Minibinder design against a bacterial Xre/MbcA/ParS-like antitoxin protein

The binder covered a largely helical surface of the target, a bacterial antitoxin Xre/MbcA/ParS-like toxin-binding domain-containing protein. That surface ran from a patch of tyrosine and isoleucine side chains to a more polar stretch rich in glutamates. The binder, a 93-residue minibinder, met it with two helices. All structures and binding effects described here were computed, and none was measured.

Target sequence (possibly one domain of the protein): MSQHGFSSQKKIRTPGISDLLGGALSLGISIKNYYDLILLSRTGISKASAESVISFTGMSKKRFVEDILNLSIKTLERKQADDKLDKRTSSLVIEVARVLEHTYQVFDDKEKVQRWLSKPNNALHGETPLSLFSTPTGIGMVEDVLTRIEEGVYS

Starting binder: GLREQLYEYAARIDENEREIDRLREEVADLEQQIREEREIIGEGRSSPRLRRLLRQLAVVRRRLAQARRAEEANYKRAEQLAEELEEALAAAS

Folding the sequences together gives this model.
């Protein structure tokens, strides 16, 4: 077997929703199904879980917190790692995590994912995918583009 | 009631997620077979087998897109029901 074949076979596994949220220990619960994820969005995720999701975007924490979550970075910085975020913020971060999971499945490479998320996109009317994460409608637009890429309509 | 409906949509998402996983595996398998066929016949060439594999890939990709859209629809309904349930419980307290 060629060494190039082995290197290709070592591609990074795509992160699941639990990985994106910082792993089961960071979550404080085990995510076994989508019902668990819905309950998590209603009870609140930890600051650590939110920071994990942000890190997978490649966007700076400050910009994400201020531009996407519409929060002061100082408000987030004052929290302990295991402090719970409010319901609105938690729900939005979980929706971002779901779209990120799909994004990593489509591109399968962290650098490609982060580059795609930060580039203006004609299918998004010149917006970057990251800029659209601030609302459920914007997230839905990004999700639709990802689905069309998977289907072979877009590149 | 609301709680039962929420369980139902969450269960649909779980089953659909398994279907998405199966379809993603099928896509990966077809893509590997296409790469292997292209190595055999040479870049830029075609064969009856390559054309069949490409048609199969298109079908599986469409099914995957359908499963993704179904998951999004069910997730949105589950979120709406979860919010309605929470409001109903708060109103009862």
């Amino acid at each position: 077997m060629s060494q190039h074949g082995f290197s290709s076979q070592k591609k990074i596994r795509t992160p699941g929703i639990s990985d994106l949220l910082g792993g089961a220990l960071s979550l404080g619960i085990s995510i076994k199904n989508y019902y668990d994820l819905i309950l998590l969005s209603r009870t609140g995720i930890s600051k650590a879980s939110a920071e994990s999701v942000i890190s997978f975007t490649g966007m700076s924490k400050k910009r994400f917190v201020e531009d996407i979550l519409n929060l002061s970075i100082k408000t987030l910085e004052r929290k302990q790692a295991d402090d719970k975020l409010d319901k609105r913020t938690s729900s939005l971060v979980i929706e971002v995590a779901r779209v990120l999971e799909h994004t990593y499945q489509v591109f399968d490479d962290k650098e490609k994912v982060q580059r795609w998320l930060s580039k203006p996109n004609n299918a998004l009317h010149g917006e970057t995918p990251l800029s659209l994460f601030s609302t459920p409608t914007g997230i839905g637009m990004v999700e639709d583009v990802l689905t069309r890429i998977e289907e072979g309509v877009y590149s | 009631g609301l709680r039962e409906q929420l369980y139902e949509y969450a269960a649909r998402i779980d089953e659909n997620e398994r279907e998405i996983d199966r379809l993603r595996e099928e896509v990966a398998d077809l893509e590997q077979q296409i790469r292997e066929e292209r190595e055999i016949i040479g870049e830029g060439r075609s064969s009856p087998r390559l054309r069949r594999l490409l048609r199969q890939l298109a079908v599986v990709r469409r099914r995957l897109a359908q499963a993704r859209r179904a998951e999004e629809a069910n997730y949105k309904r589950a979120e709406q029901l979860a919010e309605e349930l929470e409001e109903a419980l708060a109103a009862a307290s």

In the starting model, the binder's first helix lay against the target's Tyr34, Tyr35 and Ile38 and reached as far as Gln105. Its second helix ran from the target's Glu150 and Glu151, past Arg98, to Arg42 and Lys87. Each candidate carried one change and was compared with the reference, the best design up to that point, beginning with the starting binder.

1. R68H was expected to weaken binding greatly. In the binder's second helix, Arg68 had hydrogen-bonded to the target's His102 and Gln105, rested against His102 and Thr147, and formed a salt bridge with Glu150. With histidine, the binder could not be placed reliably. A shorter, mostly neutral side chain probably could not span those partners.

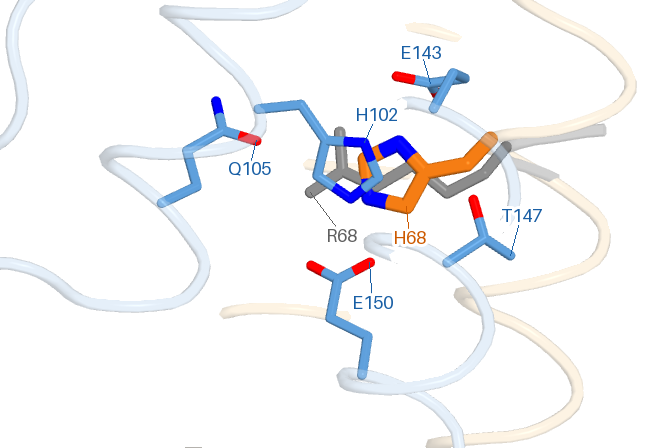
R68H overlaid on the reference pose near the target's His102, Gln105 and Glu150, with the old side chain gray, the new one orange and target residues blue. Here and below, any dashes link polar atoms that lie close in one sampled model; the discussion ignores those that don't recur across predictions.

2. Relative to the reference, R24Y was predicted to bind far worse. Arg24, in the binder's first helix, had lain against the target's Gln105, and the tyrosine variant yielded no trustworthy complex. A rigid, uncharged ring may have fitted this polar area poorly.

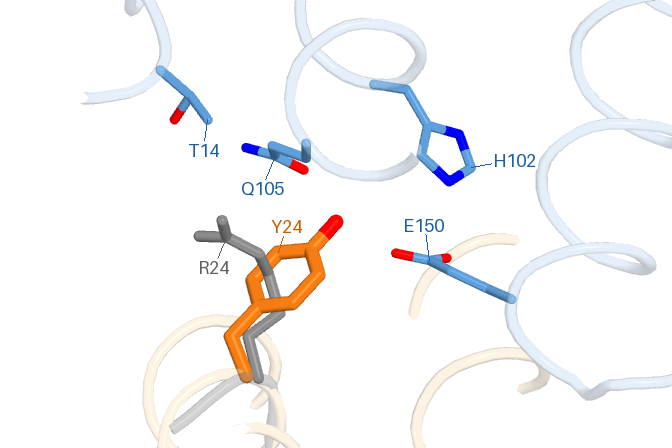
R24Y overlaid on the reference pose near the target's His102, Gln105 and Glu150.

3. Carrying A65K, the modelled complex appeared much less stable than the reference. Ala65 of the second helix had sat against the target's Glu151. Lysine might have paired with that acid, but the binder's position became uncertain, which suggested too little room for a long side chain.

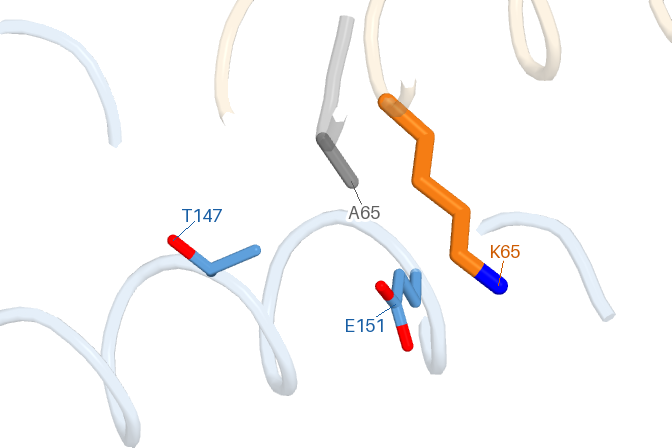
A65K with the target's Thr147 and Glu151.

4. E86K sharply lowered predicted affinity for the target. Late in the second helix, Glu86 had formed salt bridges with the target's Arg42 and Lys87. No dependable binding arrangement emerged with lysine, presumably because reversing the charge turned attraction into repulsion.

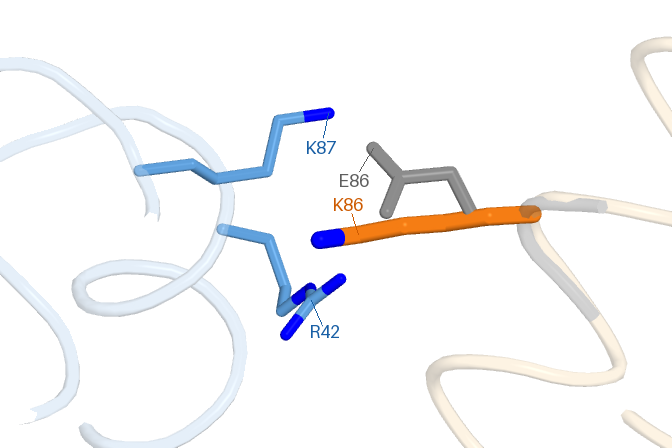
E86K overlaid on the reference pose beside the target's Arg42 and Lys87.

5. The computed interaction between the target and the R24L variant suffered badly. Where the binder's Arg24 had met the target's Gln105, leucine left the docking unresolved. Both a ring and an aliphatic side chain had now fared poorly here, pointing to a need for arginine's charge or reach.

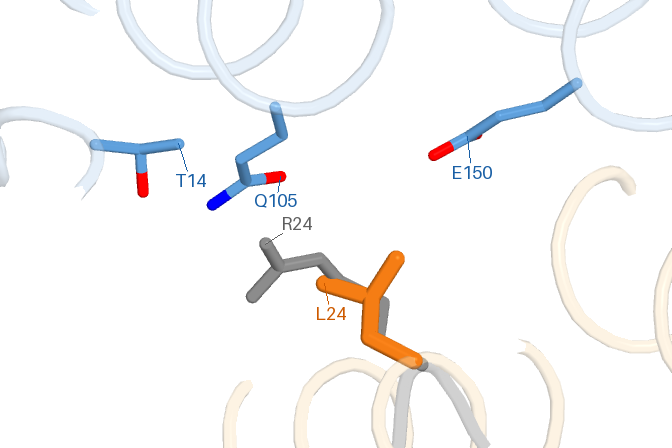
R24L overlaid on the reference pose near the target's Gln105 and Glu150.

6. According to the prediction, R68K made the binder far worse at holding the target. Lysine kept the positive charge, yet no reliable complex was found. Arginine's broad guanidinium group can donate hydrogen bonds in several directions, and a lone amino group probably could not serve the target's His102, Gln105 and Glu150 together.

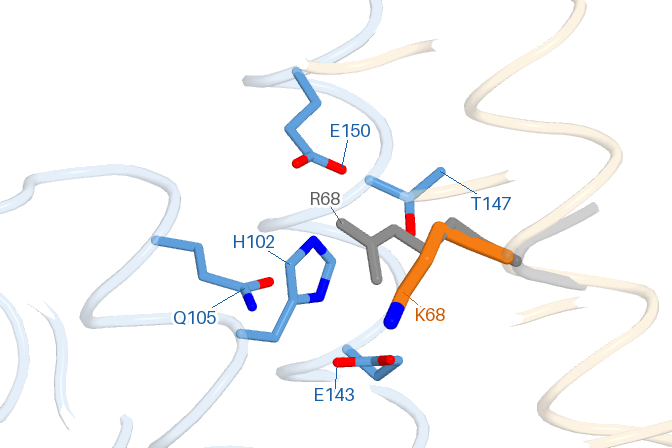
R68K with the target's His102, Gln105, Glu143, Thr147 and Glu150.

7. E17D was expected to leave binding about as it was. Glu17 of the first helix had sat close to the like charge of the target's Glu101. The shorter aspartate drew back from it and only grazed the target's Tyr34. Easing that repulsion without adding an attraction was apparently not enough to matter.

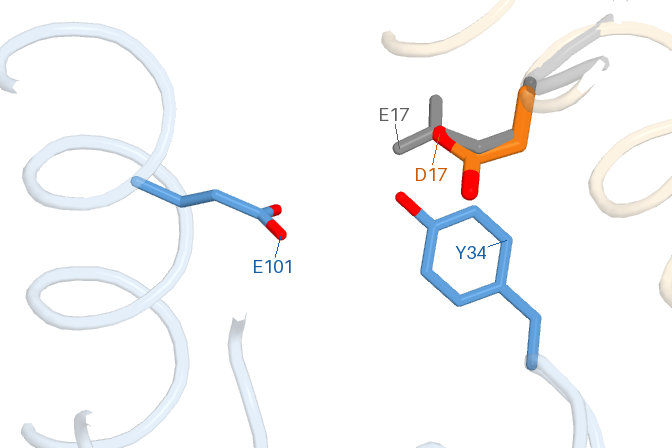
E17D with the target's Tyr34 and Glu101.

8. L64N was predicted to bind much worse than the reference. In the second helix, Leu64 had leaned on the target's Glu150, and with asparagine the binder had no well-defined placement. Leucine may have supplied a nonpolar surface for the glutamate's carbon chain that a polar amide could not replace.

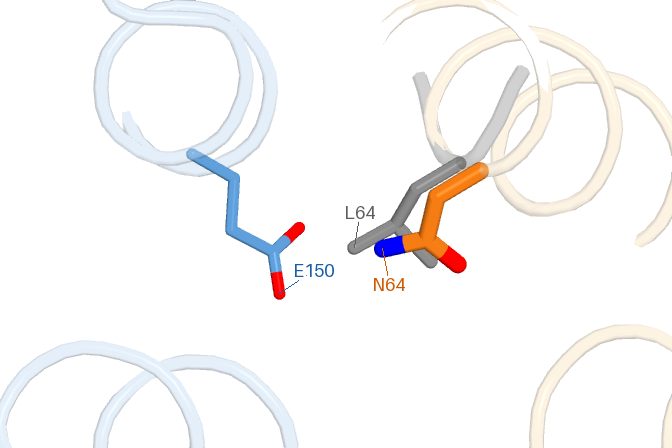
L64N overlaid on the reference pose beside the target's Glu150.

9. With R24K, the predicted complex appeared less stable than the reference. The binder's new lysine kept the contact with the target's Gln105 and added a hydrogen bond to it, so the contacts did not explain the loss. The decline was milder than with tyrosine or leucine, suggesting that a long, positive side chain preserved part of what arginine offered.

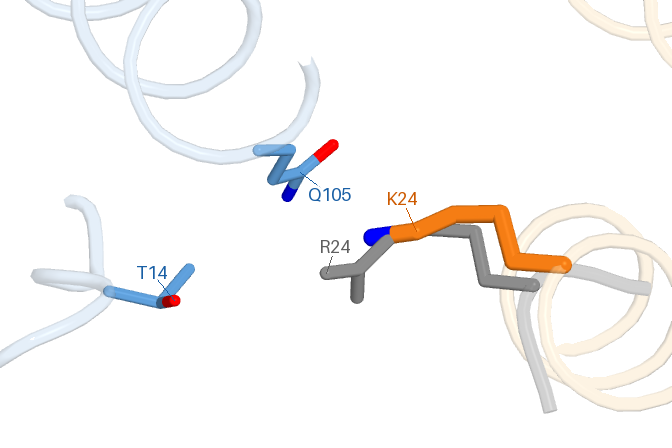
R24K with the target's Thr14 and Gln105.

10. D14R cut predicted affinity severely. Asp14 of the first helix had nestled against the target's Asn33 and hydrogen-bonded to the backbone of Tyr34. The arginine variant gave no credible complex. A short carboxylate is well suited to accepting a bond from a backbone amide, whereas arginine is a bulky donor, which likely accounted for the loss.

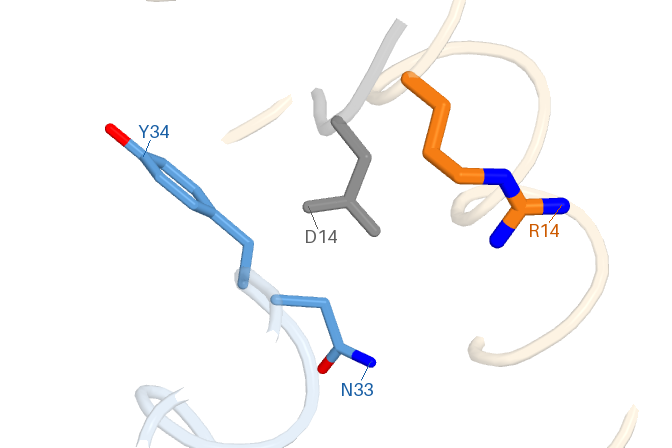
D14R overlaid on the reference pose beside the target's Asn33 and Tyr34.

11. The modelled interaction between the target and the R3H variant was essentially unaffected. Near the start of the first helix, arginine and histidine alike just brushed the target's Tyr35. The position seemed too peripheral for this swap to count.

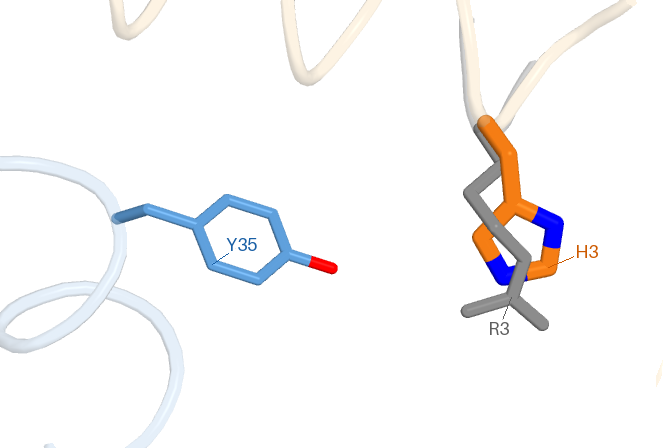
R3H with the target's Tyr35.

12. L64G was predicted to make the binder much worse at holding the target. The binder's Leu64 had contacted the target's Glu150, while glycine made no lasting contact and the binder shifted on the target. Together with the asparagine result, this suggested that leucine's nonpolar bulk helped seat the helix, and glycine may also have loosened the helix itself.

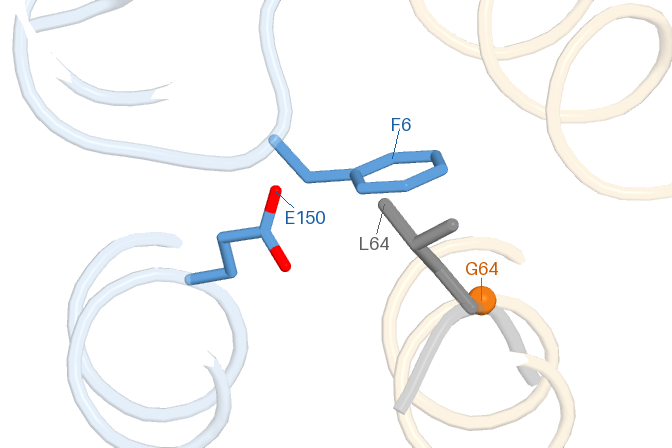
L64G with the target's Phe6 and Glu150.

13. R61Q was expected to weaken binding substantially. Arg61 of the second helix had lain along the target's Glu151, whereas glutamine only skimmed Glu150 and Glu151. Elsewhere, the binder's Glu17 no longer sat near the target's Glu101, which evidently did not compensate. Arginine's length and positive charge probably suited this acidic end of the site.

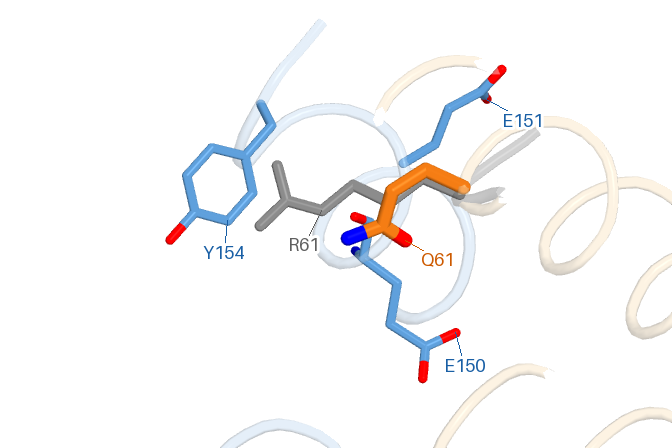
R61Q with the target's Glu150, Glu151 and Tyr154.

14. Relative to the reference, E17K was predicted to bind better. The binder's Glu17 had faced a like charge in the target's Glu101, and lysine formed a salt bridge with it instead. The binder's Arg69 also gained contact with the target's Thr147. Since aspartate had made little difference, the benefit likely came from the new attraction more than from relief of repulsion. This candidate became the reference.

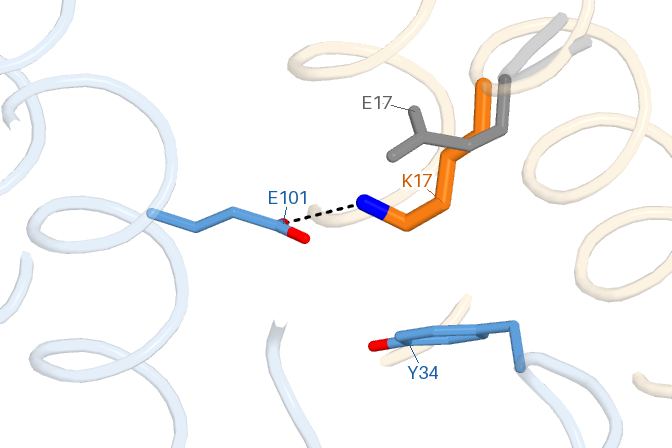
E17K with the target's Tyr34 and Glu101.

15. Carrying R68K on top of E17K, the modelled complex appeared far less stable than the new reference. Lysine still touched the target's His102 and formed a salt bridge with Glu143, but arginine's hydrogen bonds and its bridge to Glu150 were gone. The binder's Arg24 took up bonds to the target's His102, Gln105 and Glu150, while the binder's Arg69 moved away from the target's Thr147 and Arg148. The rearrangement seemed a poor substitute for arginine at position 68.

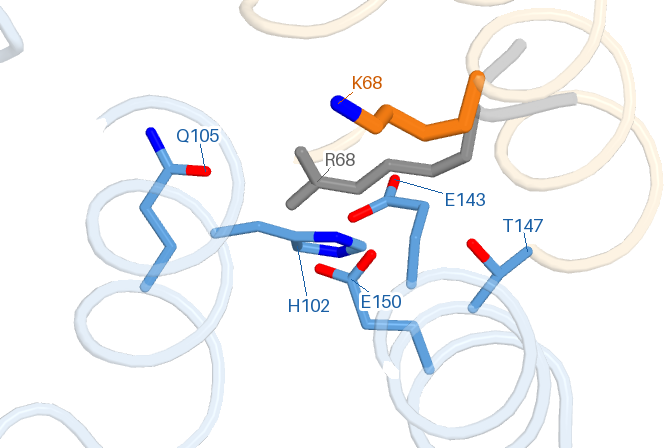
R68K in the E17K binder, with the target's His102, Gln105, Glu143 and Glu150.

16. E72W, added to E17K, raised predicted affinity. Glu72 of the second helix had formed a salt bridge with the target's Arg98 but also sat near the like charge of Glu143. Tryptophan settled against the target's Arg98, Val99, Ile139, Gly140 and Glu143, and the binder's Glu71 took over the bridge to Arg98. The binder's Lys17 and Tyr75 also gained contact with the target's Tyr34 and Ile38, respectively. The large ring probably covered a partly nonpolar patch that glutamate had left unused. E17K/E72W became the reference.

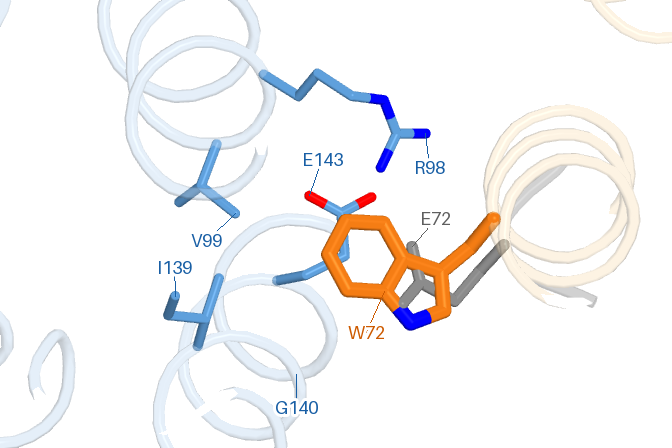
E72W with the target's Arg98, Val99, Ile139, Gly140 and Glu143.

17. The computed interaction with the target was about the same for the L30G variant as for the reference. Neither leucine nor glycine at this first-helix position was in sustained contact with the target, which likely explained the tolerance. The change was not carried forward.

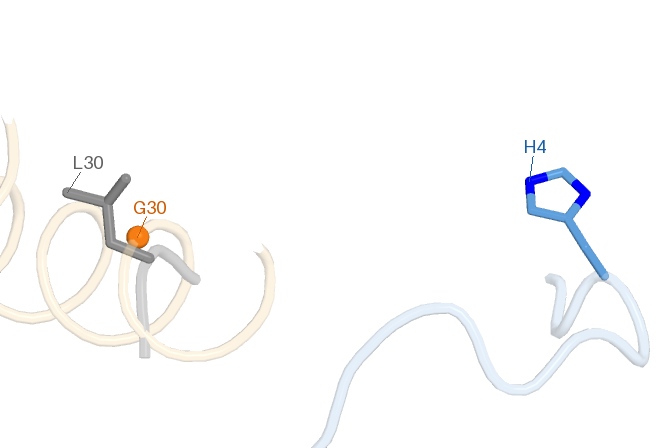
L30G with the target's His4.

The best design overall was E17K/E72W. It was predicted to bind far better than the starting binder, and its interface was modelled with confidence.

Final binder: GLREQLYEYAARIDENKREIDRLREEVADLEQQIREEREIIGEGRSSPRLRRLLRQLAVVRRRLAQARRAEWANYKRAEQLAEELEEALAAAS

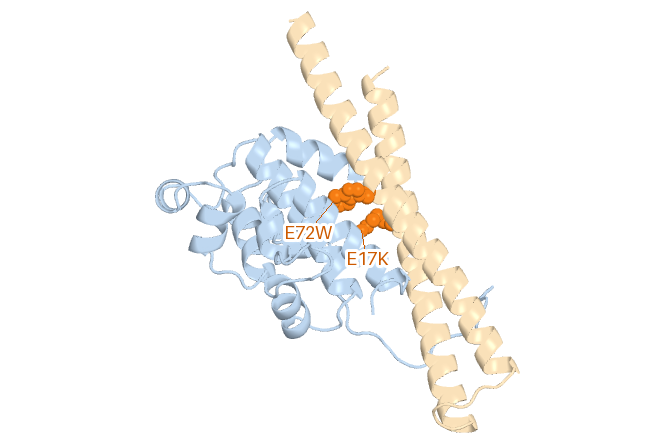
The whole final complex, with the target pale blue, the binder pale orange and the side chains changed by E17K/E72W as orange spheres.

The predictions favored a binder that matched the target's charges locally. At the acidic end, that meant arginine at binder position 68 for the target's His102, Gln105 and Glu150, arginine at 24 beside Gln105, and arginine at 61 beside Glu151. Lysine at 17 suited the target's Glu101. Acids were favored at binder position 14, against the backbone of the target's Tyr34, and at 86, facing Arg42 and Lys87.

Shape also appeared to matter. The models preferred a large aromatic ring at binder position 72 over the target's Val99, Ile139 and Gly140, nonpolar leucine at 64 against Glu150, and small alanine at 65 against Glu151. The binder's Leu6, Tyr7, Ala10, Ile13 and Tyr75 covered the target's Tyr34, Tyr35 and Ile38, though none of them was varied.

The predictions argued against reversing the charge at binder positions 14 or 86, placing a long side chain at 65, making 64 polar or tiny, and removing the charge at 24 or 61. They also disfavored treating lysine as a stand-in for arginine at 24 or 68.